An aspartate on a short helical stretch stands out in this site on an SMI1/KNR4 family protein from Lachnospiraceae: all three CDR loops of the starting nanobody reach it. Every structure and binding outcome described here is a computational prediction, and none comes from an experiment.

Target sequence: MENICWKYVSPLKEKSAVDVLEIKYHYPLPDDLKKCILEYNAGVPSPCLFDFGENKNKVFGGLLSYNIDDLDNIYDFVALFENQDKSGLSMLPFGIDPAGNFICLKNEKIVFYDHETERAILICDTFTQFLEMLHD

Starting nanobody: QVQLVESGGGLVQAGGSLRLSCGASGTNLRVPYMGWYRQASGKQRELVASITKSGMTYYADSVKGRFTISRDNAKNTVYLQMNSLKPEDTAVYYCKADVVIDGRYGVYWGQGTQVTVSS

Predicted structure:
């Protein structure tokens, strides 16, 4: 399966929403992730499972929405990662799993943020690689 | 101020059912995540079930198929329907909520409610 089927897409109400957030936090998105959000905002991928290190069958539950009125929107969750002076982010959450963990950008890489331990664990180098890892 | 109010615990025979509820109250709350955790005597607290605002759910393997989590977003209230209870489910059950107020992200815990399942 070369392509991902994206379900439950909520089209962006404001196409500039991604740019606005990049500017606010000085956190530019890689082109592959940005294109995916612009096309499949809030989308849930199929296949959705991924593995990294000793972690097996983790779930990519979907992209966080850049529509502020959507239920699982980035604006609620980004506050968790704001620096104390609110001038930037320690990492940018772009995906969520069912247990309330996050898939994030950190130093241009894809990391898993464990909600319970508050630890970030490297998954892979690029969003494209991350999508290629998804399996049934 | 944010307050979590839990209810529904108690004593029940094996095979029975209980329903827990937990409401988050406060001014201008956004509650992106709510969950139920439990701590049995002598064990670490573990995540039992959780739910996001959109209804994405997680269940620990030990409760999958027996427990159902749900939420009422208008009331910021989470429910845990616990069916087919086993003595191994005996624990203090804690509600957890992630809350955003005025752009600040905080984590709040309920006081816990005892669930005891007799054989």
């Amino acid at each position: 399966m070369e392509n991902i089927c994206w379900k439950y897409v909520s089209p962006l109400k404001e196409k500039s929403a991604v740019d606005v957030l990049e500017i606010k936090y000085h956190y530019p998105l890689p082109d592959d992730l940005k294109k995916c959000i612009l096309e499949y905002n809030a989308g849930v991928p199929s296949p959705c499972l991924f593995d990294f290190g000793e972690n097996k069958n983790k779930v990519f539950g979907g992209l966080l929405s850049y529509n502020i009125d959507d239920l699982d929107n980035i604006y609620d969750f980004v506050a968790l990662f704001e620096n104390q002076d609110k001038s930037g982010l320690s990492m940018l959450p772009f995906g969520i799993d069912p247990a309330g963990n996050f898939i994030c950008l950190k130093n241009e890489k894809i990391v898993f943020y464990d909600h319970e331990t508050e630890r970030a664990i490297l998954i892979c180098d690029t969003f494209t690689q991350f999508l290629e890892m998804l399996h049934d | 101020q944010v307050q979590l109010v839990e209810s529904g615990g108690g004593l029940v025979q094996a095979g029975g059912s209980l329903r827990l509820s937990c409401g988050a109250s406060g001014t201008n709350l956004r509650v992106p995540y709510m969950g139920w955790y439990r701590q049995a005597s002598g064990k670490q607290r573990e995540l039992v079930a959780s739910i996001t605002k959109s209804g994405m759910t997680y269940y620990a393997d030990s409760v999958k198929g027996r427990f159902t989590i749900s939420r009422d977003n208008a009331k910021n209230t989470v429910y845990l329907q616990m069916n087919s209870l086993k003595p191994e489910d005996t624990a203090v059950y804690y509600c957890k909520a992630d809350v955003v107020i005025d752009g600040r992200y905080g984590v709040y815990w309920g006081q816990g409610t005892q669930v005891t399942v007799s054989s």

Residues are numbered sequentially along each chain, not by an antibody scheme. The aspartate is target Asp76, which forms salt bridges with binder Arg30 and Lys53. Beside it lie the target's hydrophobic Phe77, Ala79 and Leu80. CDR2 extends over target Leu71, Asp72 and the segment from Ile96 to Ala99, while other binder residues meet target His115 and Glu116. Each variant adds a mutation to the working design, the best sequence so far, and is compared with it.

## Variant 1: P32Y

P32Y, in CDR1, scores far below the starting design. Binder Pro32 rests against target Asp76 and Phe77, whereas with tyrosine the complex cannot be modelled reliably. Proline is compact and restricts the backbone, so a large aromatic replacement may crowd the helix or alter the loop's shape. Pro32 stays.

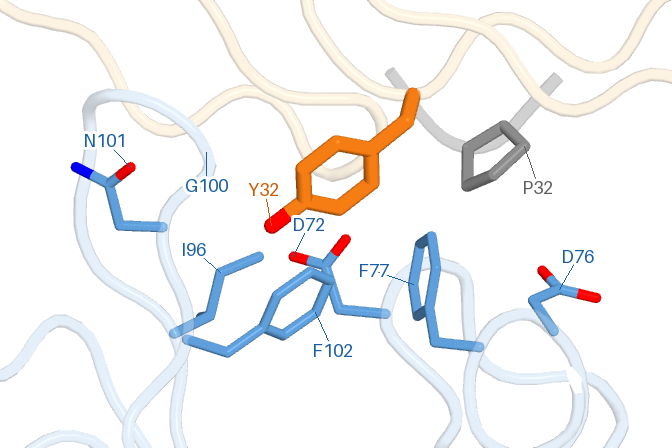
P32Y near target Asp76, Phe77 and Phe102, with the old side chain in gray, the new one in orange and target residues in blue. Each close-up shows one of several predicted models, with close polar atoms joined by dashes; some don't hold up in repeat predictions, and the text doesn't count them.

## Variant 2: P32L

With P32L at the same position, predicted binding is greatly reduced. Leucine could in principle continue proline's nonpolar contact with target Phe77, yet no dependable binding arrangement emerges. Both replacements are larger than proline and free its backbone, which suggests that hydrophobicity alone is not enough here. The mutation is dropped.

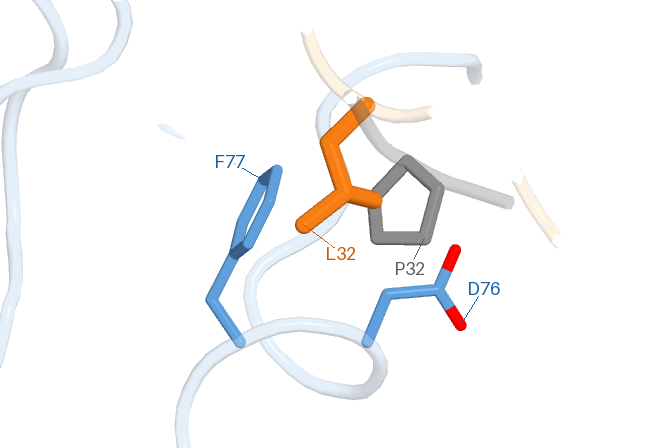
P32L beside target Asp76 and Phe77.

## Variant 3: Y105S

Y105S, in CDR3, makes the modelled interaction much weaker. Binder Tyr105 covers the helical patch of target Phe77, Ala79 and Leu80, while the serine variant's placement is uncertain. A small polar side chain probably cannot bury this hydrophobic surface as an aromatic ring does, and the tyrosine is retained.

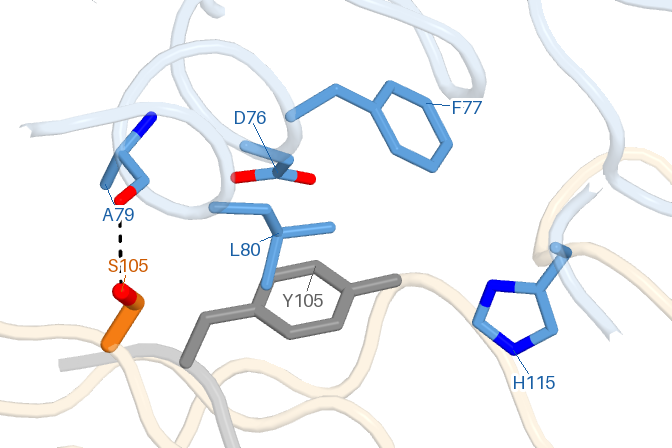
Y105S with target Phe77, Ala79 and Leu80.

## Variant 4: K53R

Predicted affinity is higher with K53R, in CDR2. Like the lysine it replaces, the arginine lies against target Leu71 and forms a salt bridge with target Asp76. Its flat guanidinium group may fit this surface somewhat better, but the unchanged contacts do not explain the gain. K53R enters the working design.

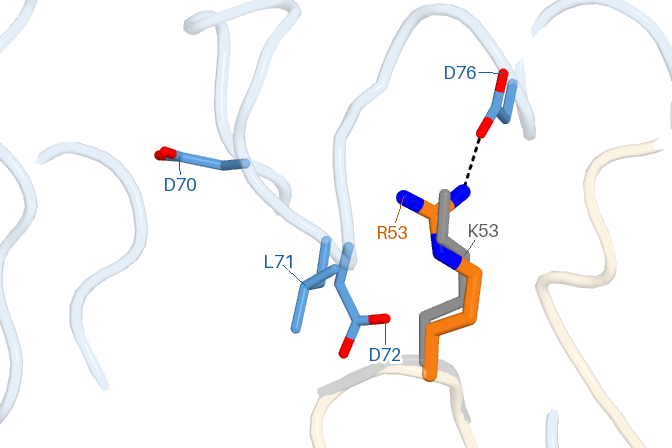
K53R with target Leu71, Asp72 and Asp76.

## Variant 5: R53Y

R53Y replaces the new arginine and scores far below the working design. Arginine's contacts with target Leu71 and Asp76 give way to a complex too uncertain to interpret. Tyrosine removes the charge, but that need not be the cause: its broad, rigid ring may simply be hard to accommodate. Arg53 remains.

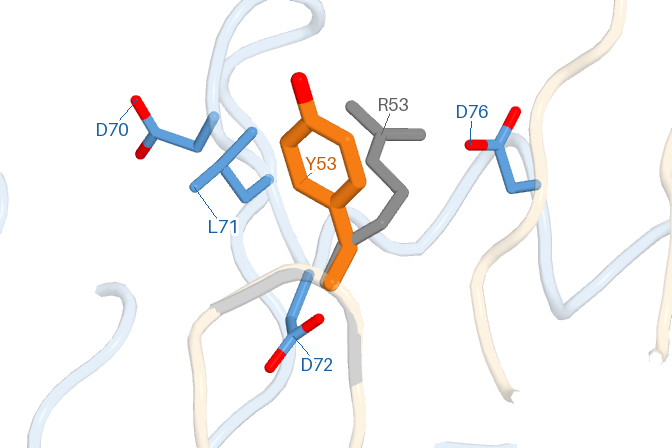
R53Y laid onto the earlier design's pose, near target Leu71, Asp72 and Asp76.

## Variant 6: D98E

Lengthening an acidic CDR3 side chain through D98E improves predicted binding. Binder Glu98 keeps the aspartate's hydrogen bond to target His115 and now also packs against that histidine, plausibly because the extra methylene gives it more reach.

Elsewhere, hydrogen bonds disappear between binder Ser50 and the backbone of target Pro98, and between binder Thr52 and target Asp72. A variant can therefore shed contacts and still come out ahead. D98E is carried forward with K53R.

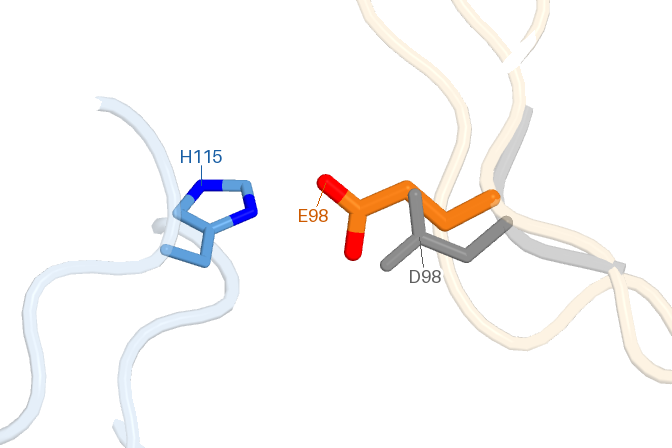
D98E next to target His115.

## Variant 7: R104E

The CDR3 charge reversal R104E gives much lower predicted affinity. Binder Arg104 has no persistent contact with the target, whereas glutamate forms a salt bridge with target Lys86. Meanwhile, binder Glu98 loses its packing against target His115.

These changes hardly explain so large a drop. Exposed salt bridges often contribute little, and the reversed charge may disturb CDR3 or be a poor match for a site rich in acidic residues. Arg104 is kept.

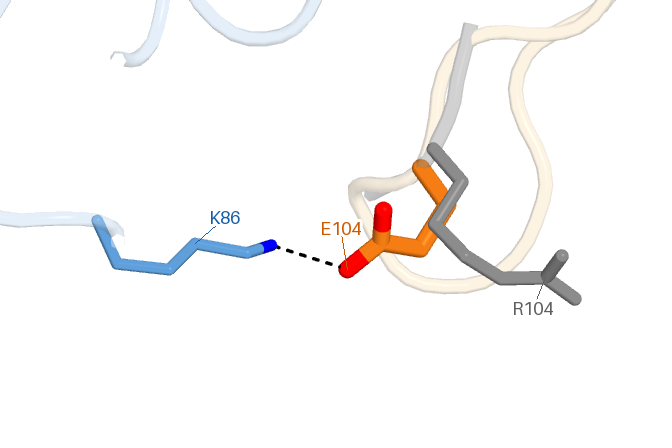
R104E and target Lys86.

## Variant 8: S50M

The modelled interaction gets far weaker with S50M, in CDR2. In the working design, binder Ser50 only grazes target Pro98 and Ala99, and with methionine the nanobody finds no well-defined position. Light contact need not mean spare room: the longer side chain may crowd this target loop or neighbouring binder residues. Serine stays.

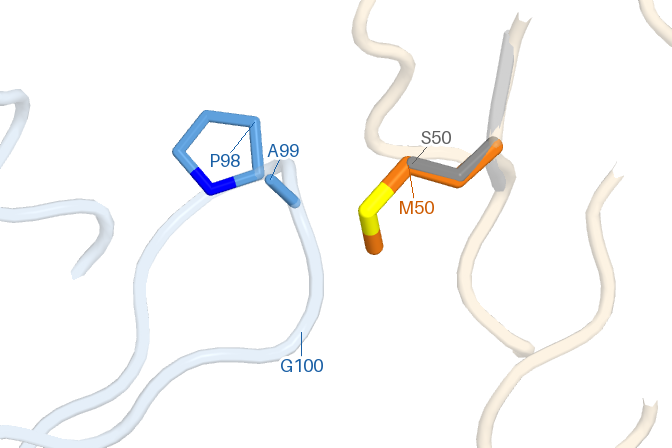
S50M superimposed on the earlier design's pose, with target Pro98, Ala99 and Gly100.

## Variant 9: T57A

T57A trims a CDR2 side chain, and predicted binding is sharply reduced. Threonine and alanine both make only marginal contact with target Pro98, and binder Thr52 even recovers its hydrogen bond to target Asp72. The contacts do not account for the loss, though threonine might support the nanobody's local structure. The working design keeps Thr57.

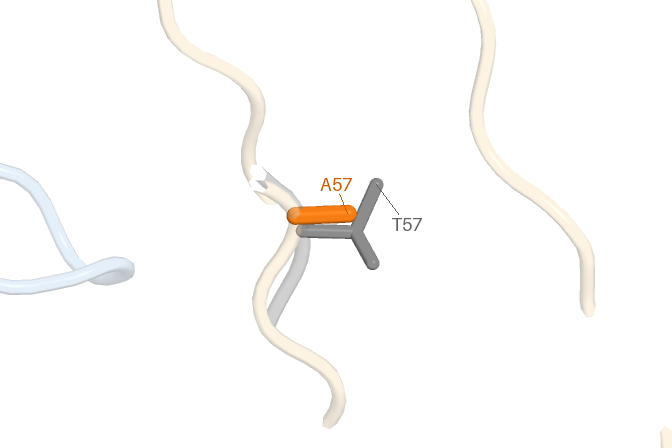
T57A, with no target residue close enough to be drawn.

## Variant 10: R53Y with Glu98

R53Y, now made in the design that carries D98E, again lowers predicted affinity by a wide margin. Here binder Arg53 hydrogen-bonds to the backbone of target Leu71, besides leaning on that residue and pairing with target Asp76. The tyrosine variant yields no trustworthy complex. The same outcome in both backgrounds points to a local difficulty with the ring, and the mutation is set aside.

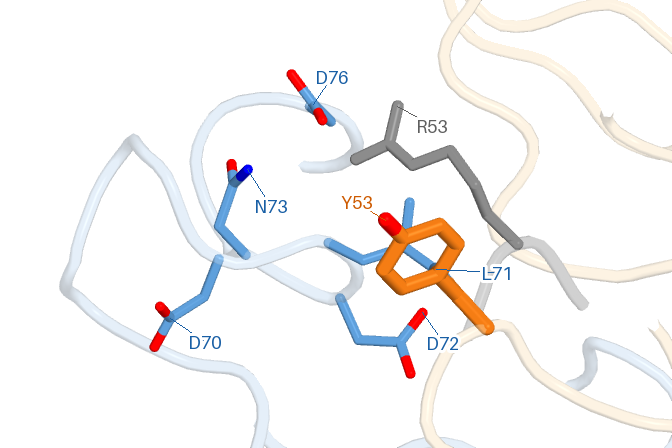
R53Y among target Leu71, Asp72, Asn73 and Asp76.

## Variant 11: R53P

R53P leaves predicted binding essentially unchanged. Proline maintains the packing against target Leu71 but gives up the hydrogen bond to its backbone and the salt bridge to target Asp76. Binder Ser50 regains its hydrogen bond to the backbone of target Pro98.

The salt bridge thus appears dispensable, perhaps because a stiffer loop or the recovered bond compensates. This also makes shape a likelier explanation than lost charge for the tyrosine results. With no clear gain, the working design retains Arg53.

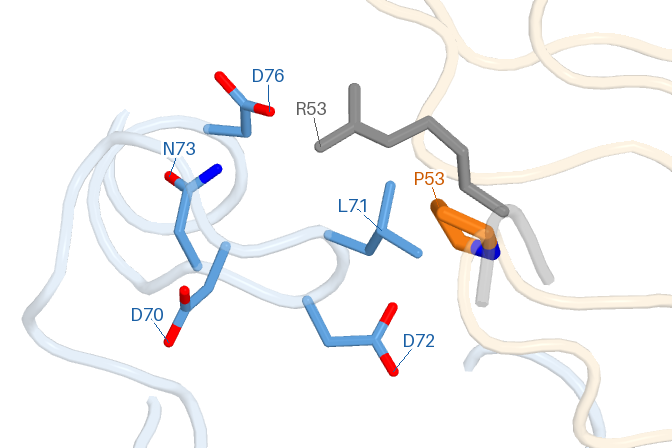
R53P near target Leu71, Asp72, Asn73 and Asp76.

## Variant 12: T52Y

T52Y, in CDR2, scores far above the working design. Threonine only brushes target Asp72, Asp97 and Pro98. Tyrosine nestles against target Asp72, Phe77, Ile96 and Pro98, and hydrogen-bonds to the backbone of target Asp97 and Gly100. It seems to fill an underused recess, with a ring for the nonpolar walls and a hydroxyl for the backbone groups.

The effects spread. Binder Pro32 picks up packing against target Asp76, and binder Tyr33 and Ser50 gain hydrogen bonds to the target backbone at Ala99 and Pro98, respectively. Packing is lost between binder Ser54 and target Leu71, and between binder Glu98 and target His115. T52Y joins K53R and D98E.

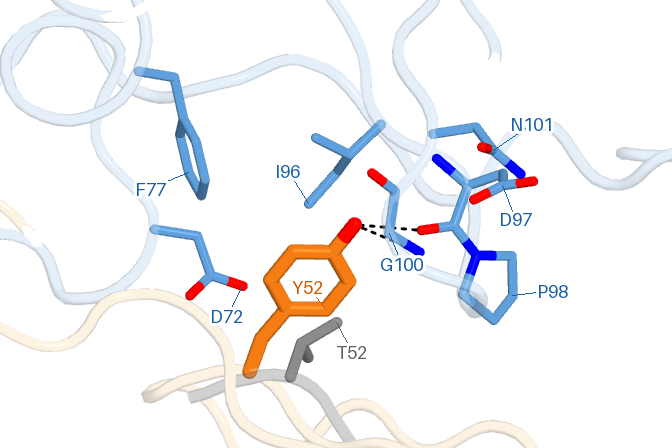
T52Y with target Asp72, Phe77, Ile96, Asp97, Pro98 and Gly100.

## Variant 13: M56F

Predicted affinity is much lower after M56F, also in CDR2. Binder Met56 lies across target Gly61, Ile96 and Pro98. Phenylalanine keeps the contacts with Gly61 and Ile96 but loses Pro98, and binder Tyr33 no longer packs against target His115. A flexible chain probably follows this surface better than a rigid ring, so methionine is retained.

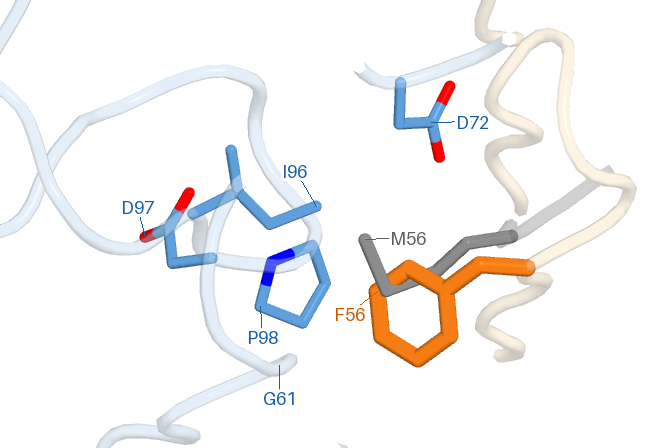
M56F beside target Gly61, Ile96 and Pro98.

## Variant 14: S54L

With S54L in CDR2, the modelled interaction becomes much weaker. Binder Ser54 hydrogen-bonds to target Asp72 through both its backbone and its side chain, while the leucine variant cannot be placed with confidence. Leucine lacks the hydroxyl and would put nonpolar bulk beside a carboxylate, a likely mismatch. Ser54 stays.

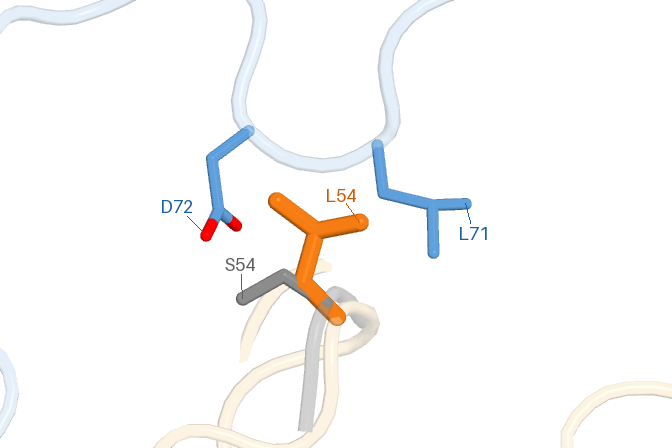
S54L with target Leu71 and Asp72.

## Variant 15: E98Q

E98Q swaps the CDR3 carboxylate for a neutral amide, and predicted binding is greatly reduced. Glutamate hydrogen-bonds to target His115, whereas glutamine bonds to the backbone of target Gly100. Binder Lys96 takes up a hydrogen bond to His115, but binder Tyr33 loses its packing on that histidine, as does binder Tyr105 on target Phe77.

Both aspartate and glutamate engage the histidine, suggesting that an acid here helps hold the surrounding interface in place. Glu98 is kept.

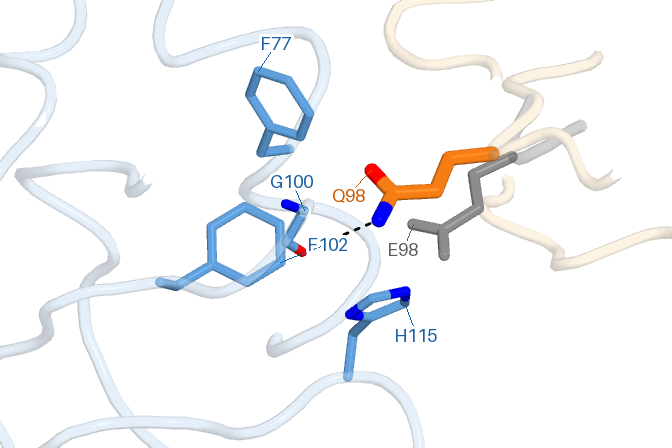
E98Q with target Phe77, Gly100, Phe102 and His115.

## The resulting design

The best design overall combines T52Y, K53R and D98E. It scores far above the starting nanobody, and its interface is predicted with confidence.

Final sequence: QVQLVESGGGLVQAGGSLRLSCGASGTNLRVPYMGWYRQASGKQRELVASIYRSGMTYYADSVKGRFTISRDNAKNTVYLQMNSLKPEDTAVYYCKAEVVIDGRYGVYWGQGTQVTVSS

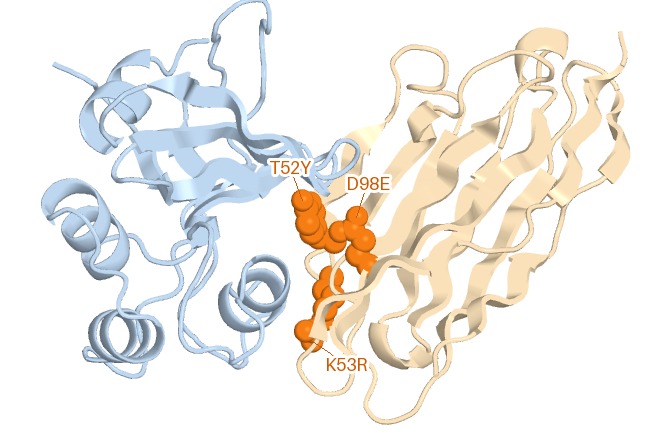
The whole final complex, with the target in pale blue, the binder in pale orange and the side chains from T52Y, K53R and D98E as orange spheres.

## What this target wants from a binder

The predictions favor a tyrosine at binder position 52, the source of the largest gain, reaching target Phe77 and Ile96 while bonding to the nearby backbone. At binder position 98 they favor an acid facing target His115, with glutamate ahead of aspartate. At position 53, beside target Leu71 and Asp76, arginine scores above lysine, and proline does about as well as arginine.

Around these, the modelled interface is best served by the binder's compact Pro32 and aromatic Tyr105 on the target helix, small polar Ser54 at target Asp72, and flexible Met56 over target Ile96 and Pro98. Binder Arg30, Tyr33, Tyr37 and Tyr58 also make contacts, although no variant tests them.

The predictions argue against the bulkier replacements tried at binder positions 32, 50 and 54, aromatic rings at 53 and 56, serine at 105 and a neutral amide at 98. They also favor keeping binder Thr57 and Arg104 over alanine and glutamate, even though neither makes much contact with the target.